The starting design is a nanobody modelled against a regulator of ribonuclease activity B domain-containing protein from Aequorivita.

Target sequence: MSRKKANKRIFEILHAFGDDGQEKRPVTHWFYFEKRKDLKLFESYAWDIGFQTSVKHLRKRKNYDKLLLIIYRVESVNKSFIDFDTMEFFEIAKKYNGIYDGWETPIEMD

Starting nanobody: EVQLVESGGGVVQPGGSLRLSCVASRIIVSDKSFAWYRQTPGNQRDWLATILINDETFYADSVKGRFTVSRDNAKNTVYLQMNSLRPEDTALYYCRDRKFGYWGQGTLVTVSS

A model of the two together, with the target as the first chain:
Amino acid sequence: MSRKKANKRIFEILHAFGDDGQEKRPVTHWFYFEKRKDLKLFESYAWDIGFQTSVKHLRKRKNYDKLLLIIYRVESVNKSFIDFDTMEFFEIAKKYNGIYDGWETPIEMD
Amino acid sequence: EVQLVESGGGVVQPGGSLRLSCVASRIIVSDKSFAWYRQTPGNQRDWLATILINDETFYADSVKGRFTVSRDNAKNTVYLQMNSLRPEDTALYYCRDRKFGYWGQGTLVTVSS
Repeated sequence: MSRKKANKRIFEILHAFGDDGQEKRPVTHWFYFEKRKDLKLFESYAWDIGFQTSVKHLRKRKNYDKLLLIIYRVESVNKSFIDFDTMEFFEIAKKYNGIYDGWETPIEMD
Repeated sequence: EVQLVESGGGVVQPGGSLRLSCVASRIIVSDKSFAWYRQTPGNQRDWLATILINDETFYADSVKGRFTVSRDNAKNTVYLQMNSLRPEDTALYYCRDRKFGYWGQGTLVTVSS
């Protein structure tokens, strides 16, 4: 699974800096939507599962206009949980005609 | 405290059907999203299906068309109907509340002739 490989790489980077993921840190997921109604459906789901959200209107990047949804919360990171949560996010975003663009988190040392 | 208890697992032949139940206590099923997962020996858990508060359902490609998630709010229970079962579906099956992240203990499904 392409998503599992991307997640593995993120965890390899964390481990290279001595971060085992146990410290709680901001975790952010990125989504793009073309229609506001579809974004609002995913946003409602994100709220229901405990995320905060932020929405930006992307003006132009070549030939299209998109809405950016950012969902985030403070949590520890674990490869297993990230793997099945990101797969769920990918499938739900797809059904709402959105694109899941992955996740990020700052590196926490000590 | 909060408990999710899966049941309905068992041994079934290929092509058969089973319905799994996840009975919740001390949390309300009708106002939360729930998901089903499975785990085979030596592997991480895989997401299978999610039912949202508004009863919309979502499925992993591996089970789409064969599995159906549903709920009965009066019984505070979430279900996974599994049809056209294959040996590859042999696994421990878990339900999970998506708001607080509670897990059940799992119910074993074995598909073999």

Residues are numbered sequentially along each chain, not by an antibody scheme. Every structure and outcome here is a computed view of the interface, not a laboratory measurement.

The nanobody lies against a mostly helical surface. Its framework residues Y37, R45 and W103 gather around target F84, while W47 rests on target M87, E88 and E91. CDR2 reaches target Y45, D48 and the patch from I92 to Y96, and CDR3 arginines pair with target D85 and E88.

Edits always refer to the binder. Each mutant is built from and compared with the incumbent, the best design so far, initially the starting design.

## Mutant 1

Y59D changes a CDR2 residue that grazes target E91. R98N replaces a CDR3 arginine that packs against target I49 and E88 and forms salt bridges with D85 and E88. Does this mutant outperform the incumbent at binding?

Prediction: No, it underperforms badly, and no reliable pose emerges. Asparagine cannot keep the salt bridges, and aspartate may repel target E91.

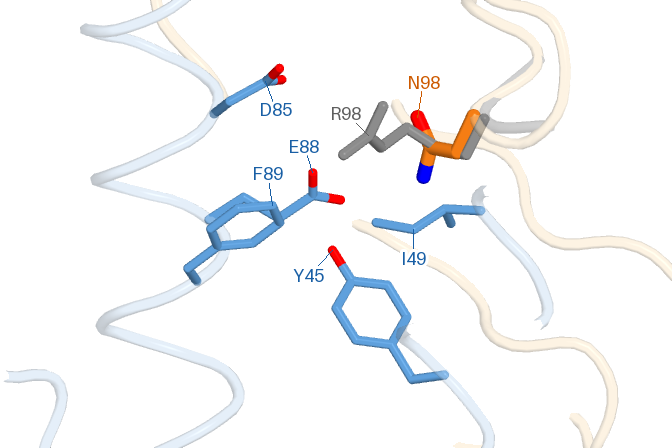
R98N overlaid on the incumbent's pose near target D85 and E88, with the old side chain gray, the new one orange and target residues blue. Here and below, any dashes link polar atoms that lie close in one sampled model; the discussion ignores those that don't recur across predictions.

## Mutant 2

I53V shortens the CDR2 side chain resting on target D48, and R98L makes the salt-bridging arginine hydrophobic. Is the pair expected to enhance or reduce affinity?

Prediction: It is expected to reduce it sharply. The placement becomes uncertain, perhaps because leucine offers the two target carboxylates neither charge nor hydrogen bonds.

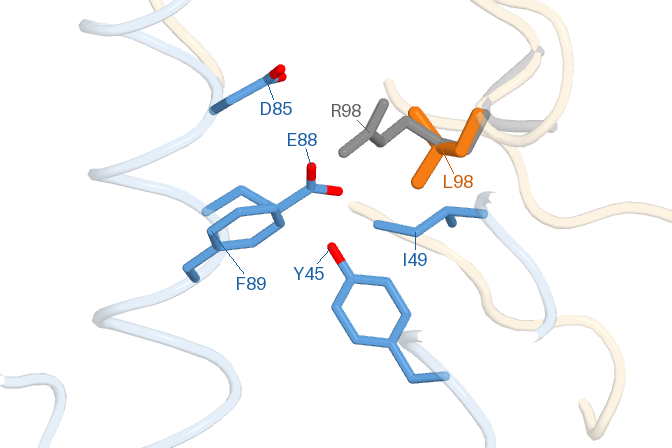
R98L overlaid near target I49, D85 and E88.

## Mutant 3

T50K replaces a CDR2 threonine hydrogen-bonded to target E88. F58S removes a CDR2 ring lying against target I92, K95 and Y96. Could these edits weaken the interaction?

Prediction: Yes, they likely weaken it greatly, leaving no dependable pose. Lysine complements target E88 in charge but may be too long here, while serine gives up much nonpolar surface.

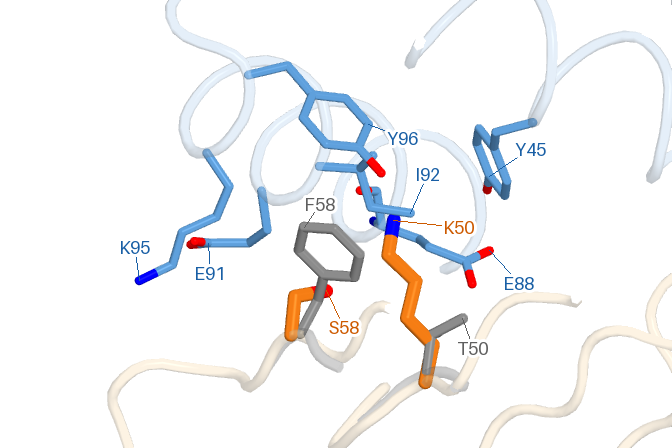
F58S and T50K overlaid near target E88, I92 and Y96.

## Mutant 4

A35G trims a CDR1 residue that brushes target E88. With it come Y59N, beside target E91, and R98H, at the salt bridges. Should this mutant be considered a downgrade?

Prediction: Yes, a severe downgrade, with its position unresolved. Histidine is shorter than arginine and mostly neutral, a plausible cause, though three edits share the result.

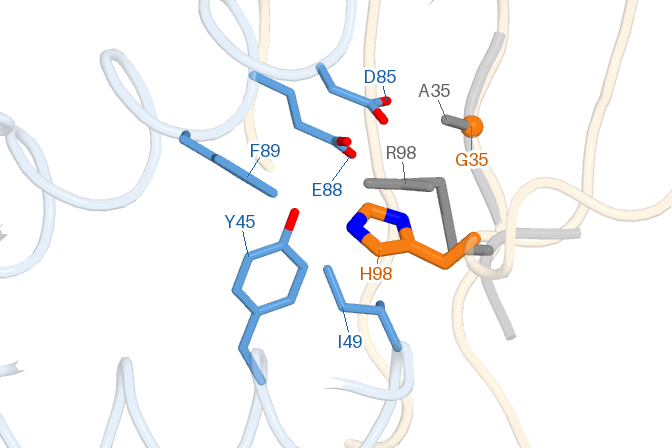
R98H and A35G overlaid near target D85 and E88.

## Mutant 5

F58Y adds a hydroxyl to the ring against target I92, K95 and Y96. Y59G removes the side chain skimming target E91. Does this mutant bind better than the incumbent?

Prediction: No, far worse, and the modelled pose is doubtful. The hydroxyl may fit poorly, or glycine may loosen the strand carrying the ring.

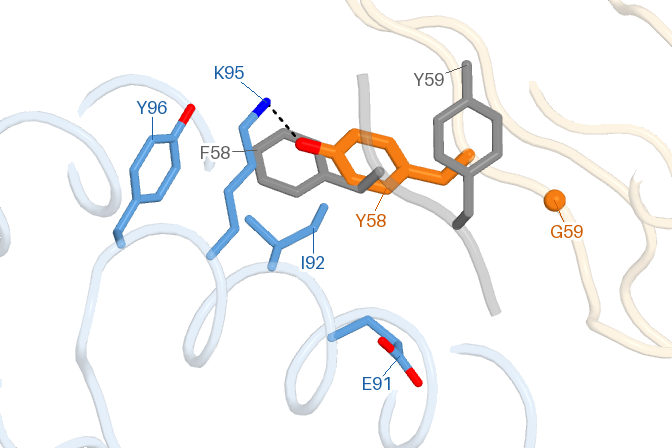
F58Y and Y59G near target E91, I92, K95 and Y96.

## Mutant 6

T50E and R98I replace two residues that hold target E88, by a hydrogen bond and a salt bridge respectively. Should affinity rise or fall?

Prediction: It should fall steeply, and no convincing complex forms. Adding a negative charge while removing a positive one probably clashes with this acidic patch.

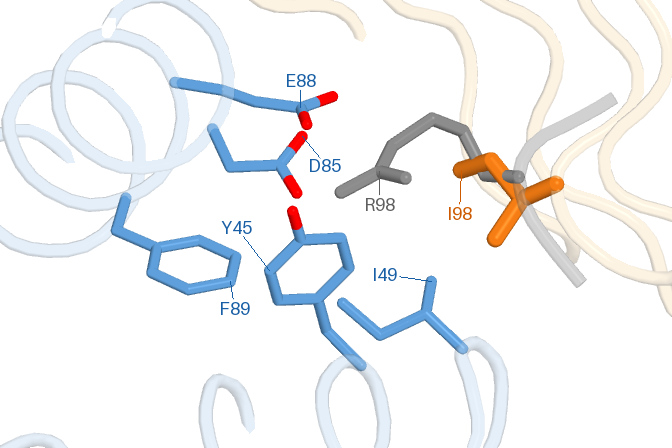
R98I overlaid near target I49, D85 and E88.

## Mutant 7

E56S shortens a CDR2 glutamate that packs against and hydrogen-bonds to target Y96. F58M swaps the ring touching that same tyrosine for a flexible chain. Could this loosen binding?

Prediction: Yes, probably by a lot. The nanobody finds no settled position. Serine may fall short of target Y96, and methionine lacks a flat aromatic face.

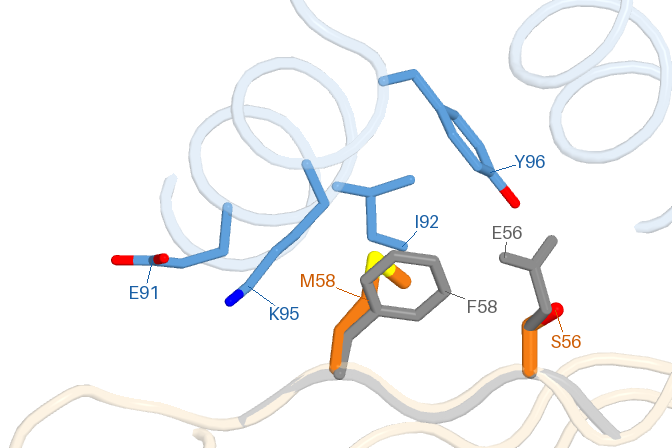
F58M and E56S overlaid near target I92, K95 and Y96.

## Mutant 8

L52Y, I53H and E56L alter the CDR2 residues touching target Y45, D48 and Y96, respectively. Is this a step down from the incumbent?

Prediction: Yes, a long step down, with no trustworthy pose. Two new rings may crowd the loop, and leucine cannot keep the hydrogen bond to target Y96.

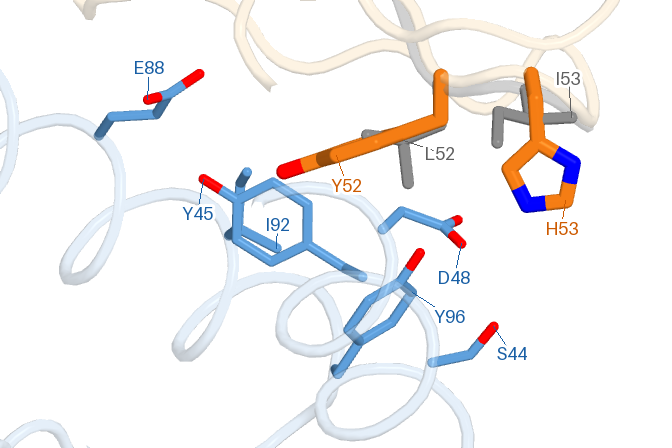
L52Y and I53H overlaid near target Y45 and D48.

## Mutant 9

I53F puts a ring where isoleucine meets target D48, and F58Y again adds a hydroxyl by target I92, K95 and Y96. Does this mutant beat the incumbent?

Prediction: No, it falls far behind and cannot be placed with confidence. F58Y now appears in two heavy losses, which casts suspicion on the hydroxyl without isolating it.

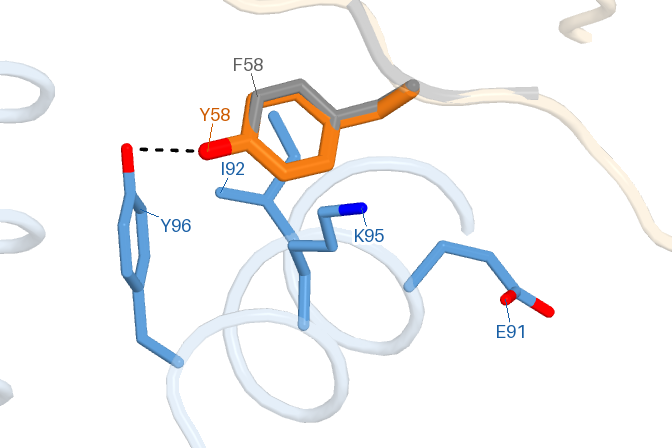
F58Y beside target I92, K95 and Y96.

## Mutant 10

R96G removes the CDR3 arginine paired with target D85, and R98S removes the one paired with both D85 and E88. Are these edits expected to strengthen or weaken binding?

Prediction: They are expected to weaken it drastically. The pose is uncertain, most likely because both target acids lose their positive partners.

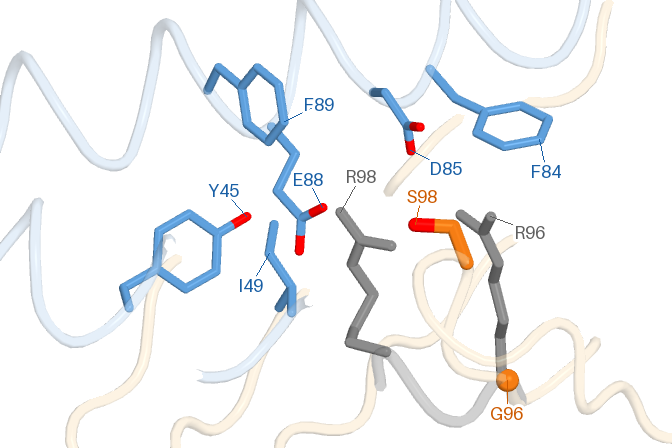
R98S and R96G overlaid near target D85 and E88.

## Mutant 11

L52P puts proline where leucine leans on target Y45, and R96Y replaces an arginine bridging to target D85. Might the interaction suffer?

Prediction: Yes, it likely suffers greatly, and no clear binding arrangement remains. Proline may distort CDR2, while tyrosine cannot form the salt bridge.

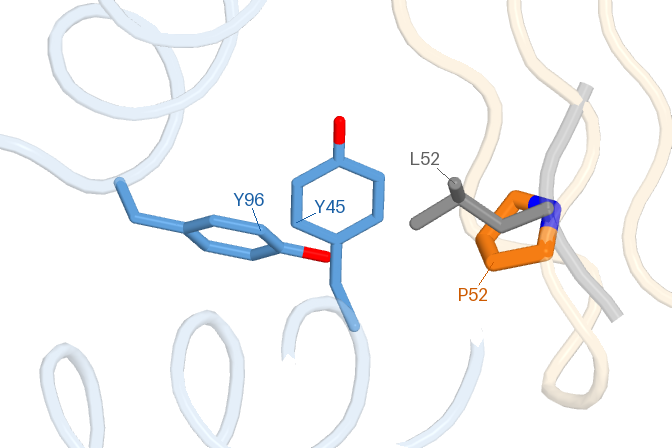
L52P with target Y45 and Y96.

## Mutant 12

I53V removes a methyl group beside target D48. K99N replaces a CDR3 lysine in slight contact with target D48 and I49. Would this count as a downgrade?

Prediction: Yes, a large one, without a reliable pose. Lost attraction to target D48 may contribute, but these modest contacts do not explain so large a drop.

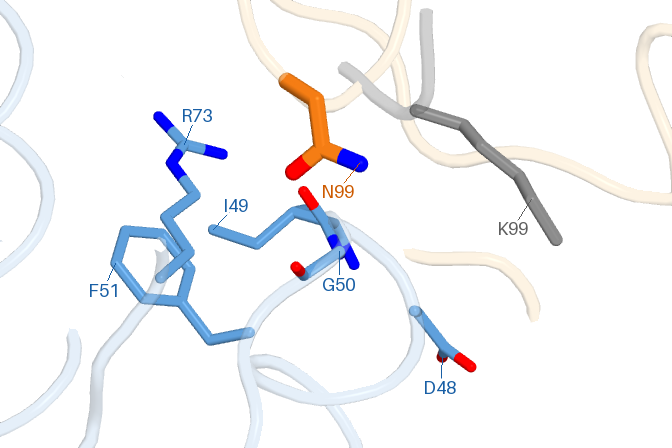
K99N overlaid near target D48, I49 and G50.

## Mutant 13

T50R replaces the threonine bonded to target E88, and F58I replaces the ring on target I92, K95 and Y96. Does this mutant outdo the incumbent?

Prediction: No, it does much worse, and its placement is unclear. Arginine may overfill the threonine's space, and branched isoleucine may pack less well than a ring.

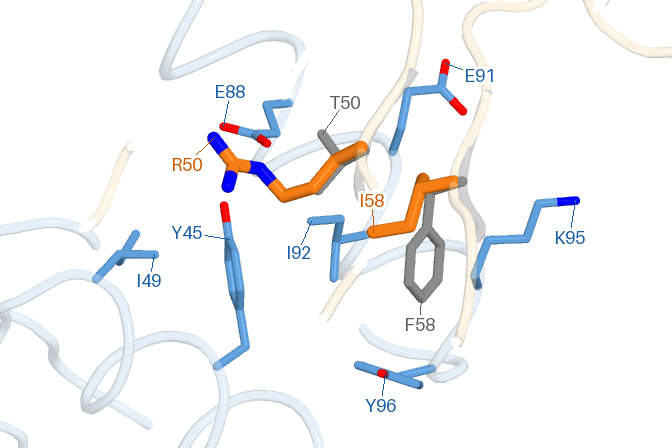
F58I and T50R overlaid near target E88, I92 and Y96.

## Mutant 14

L52V shortens the side chain on target Y45, and R98Y puts a ring in place of the arginine bridging target D85 and E88. Which way is affinity expected to move?

Prediction: Sharply down, with no credible pose. Every replacement of binder R98 so far accompanies a large loss, suggesting that its charge and reach matter.

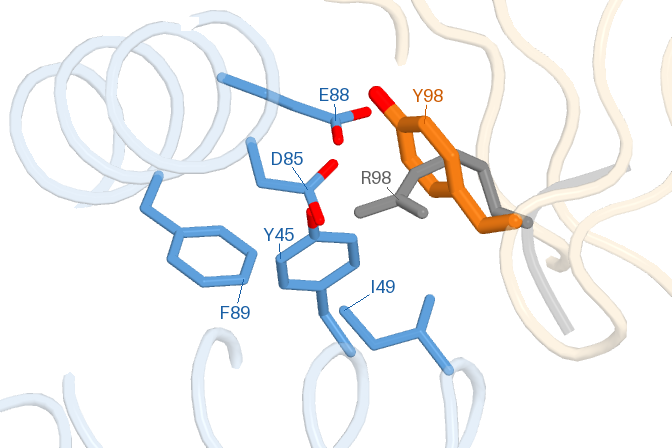
R98Y overlaid near target I49, D85 and E88.

## Mutant 15

I53R, E56H and R96Y change the residues contacting target D48, Y96 and D85, respectively. Could they weaken the interaction?

Prediction: Yes, they likely weaken it severely, leaving the complex poorly defined. Any attraction between the new arginine and target D48 apparently fails to offset the other changes, including a lost salt bridge.

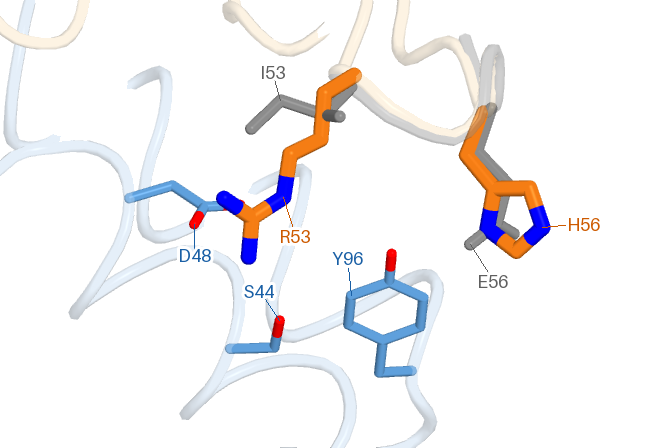
I53R and E56H overlaid near target D48 and Y96.

## Mutant 16

D31K reverses a charge in CDR1, and F34M replaces a ring in the same loop. Neither original residue touches the target consistently. Should this mutant be considered a downgrade?

Prediction: No, an upgrade, and it becomes the incumbent, carrying both edits forward. The new residues make no steady target contact either, so contacts do not explain the gain. A more positive charge or altered loop packing might help indirectly.

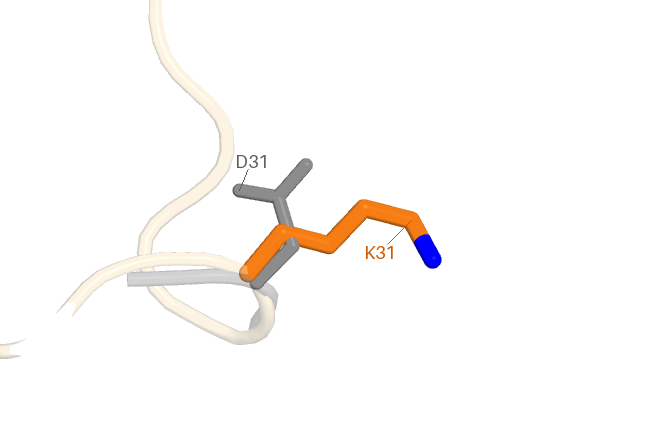
D31K, with no target residue close enough to draw.

## Mutant 17

T57R changes a CDR2 residue that grazes target K95, and F58E makes the ring on target I92, K95 and Y96 an acid. Does this mutant outperform the new incumbent?

Prediction: No, it underperforms by a wide margin and lacks a dependable pose. Glutamate probably suits the nonpolar patch poorly, and arginine may repel target K95.

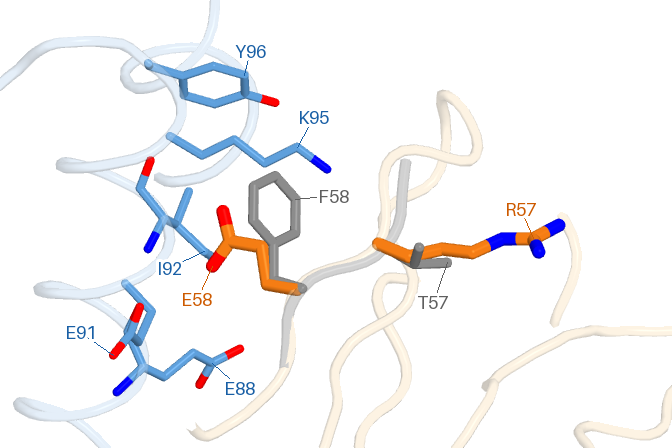
F58E and T57R overlaid near target I92, K95 and Y96.

## Mutant 18

E56V replaces the glutamate bonded to target Y96, and K99L the lysine brushing target D48 and I49. G101N adds a side chain at a CDR3 position with no steady target contact. Is the set expected to enhance or reduce affinity?

Prediction: It is expected to reduce it greatly, and the pose is unresolved. Losing the hydrogen bond or the lysine's charge could be responsible.

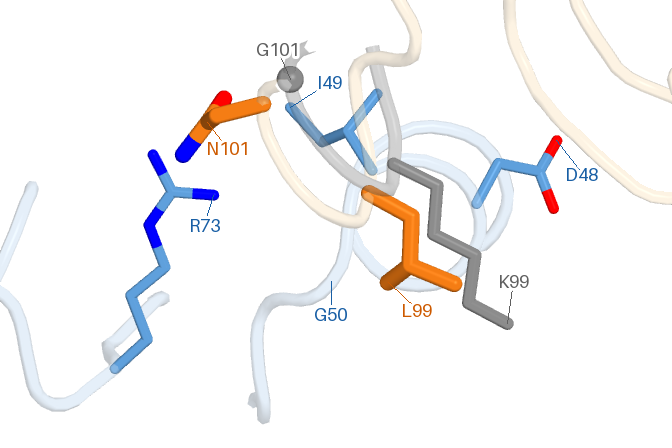
K99L and G101N with target D48, I49, G50 and R73.

## Mutant 19

L52N makes the residue on target Y45 polar, and Y59F removes a hydroxyl from the ring grazing target E91. G101N again changes the glycine that lacks a steady contact. Could these edits weaken the interaction?

Prediction: Unlikely; they should strengthen it, and all three enter the incumbent. Binder N52 still rests on target Y45, F59 still grazes target E91, and N101 now packs against target F81.

Binder T50 trades its packing on target E88 for packing on Y45, keeping its hydrogen bond to E88. Binder R98 gains a hydrogen bond to target Y45, although it also nears the like-charged target R73. The added contacts around target Y45 and F81 plausibly explain the gain, but no single edit can take the credit.

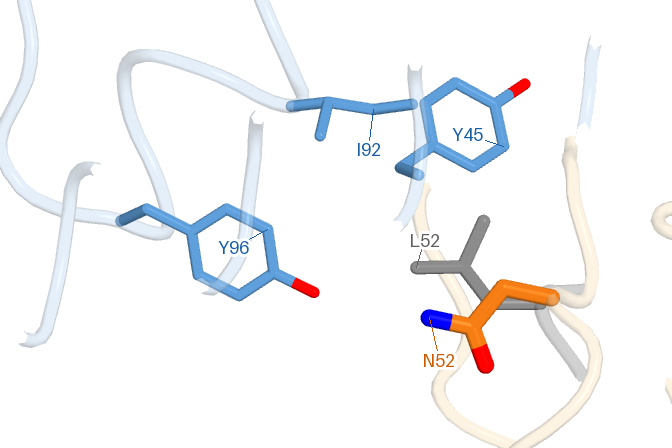
L52N with target Y45, I92 and Y96.

## The resulting design

The best design is mutant 19, carrying D31K, F34M, L52N, Y59F and G101N. Its interface is modelled with confidence, and it is predicted to bind far better than the start.

Final nanobody: EVQLVESGGGVVQPGGSLRLSCVASRIIVSKKSMAWYRQTPGNQRDWLATININDETFFADSVKGRFTVSRDNAKNTVYLQMNSLRPEDTALYYCRDRKFNYWGQGTLVTVSS

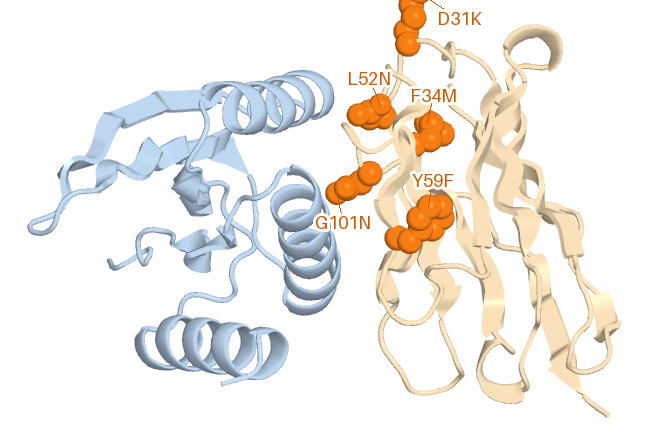
The whole final complex, with the target pale blue, the binder pale orange and side chains that differ from the start as orange spheres.

## What this target wants

The predictions favor arginines at binder 96 and 98 against target D85, with R98 also holding E88, and a small hydrogen-bonding threonine at binder 50. They favor phenylalanine at binder 58 on target I92, K95 and Y96, and glutamate at binder 56 bonded to that tyrosine. Binder I53 and K99 are best kept by target D48 and I49. The framework's Y37, R45, W47 and W103 cover target F84, though none was varied.

There is room for asparagine at binder 52 and 101, against target Y45 and F81, for either tyrosine or phenylalanine at binder 59, and for change in CDR1 away from the contacts.

The predictions disfavor removing the CDR3 positive charges, placing long charged side chains at binder 50, or altering binder F58 or E56. Because every mutant combines edits, these preferences are inferred from recurring patterns, not isolated effects.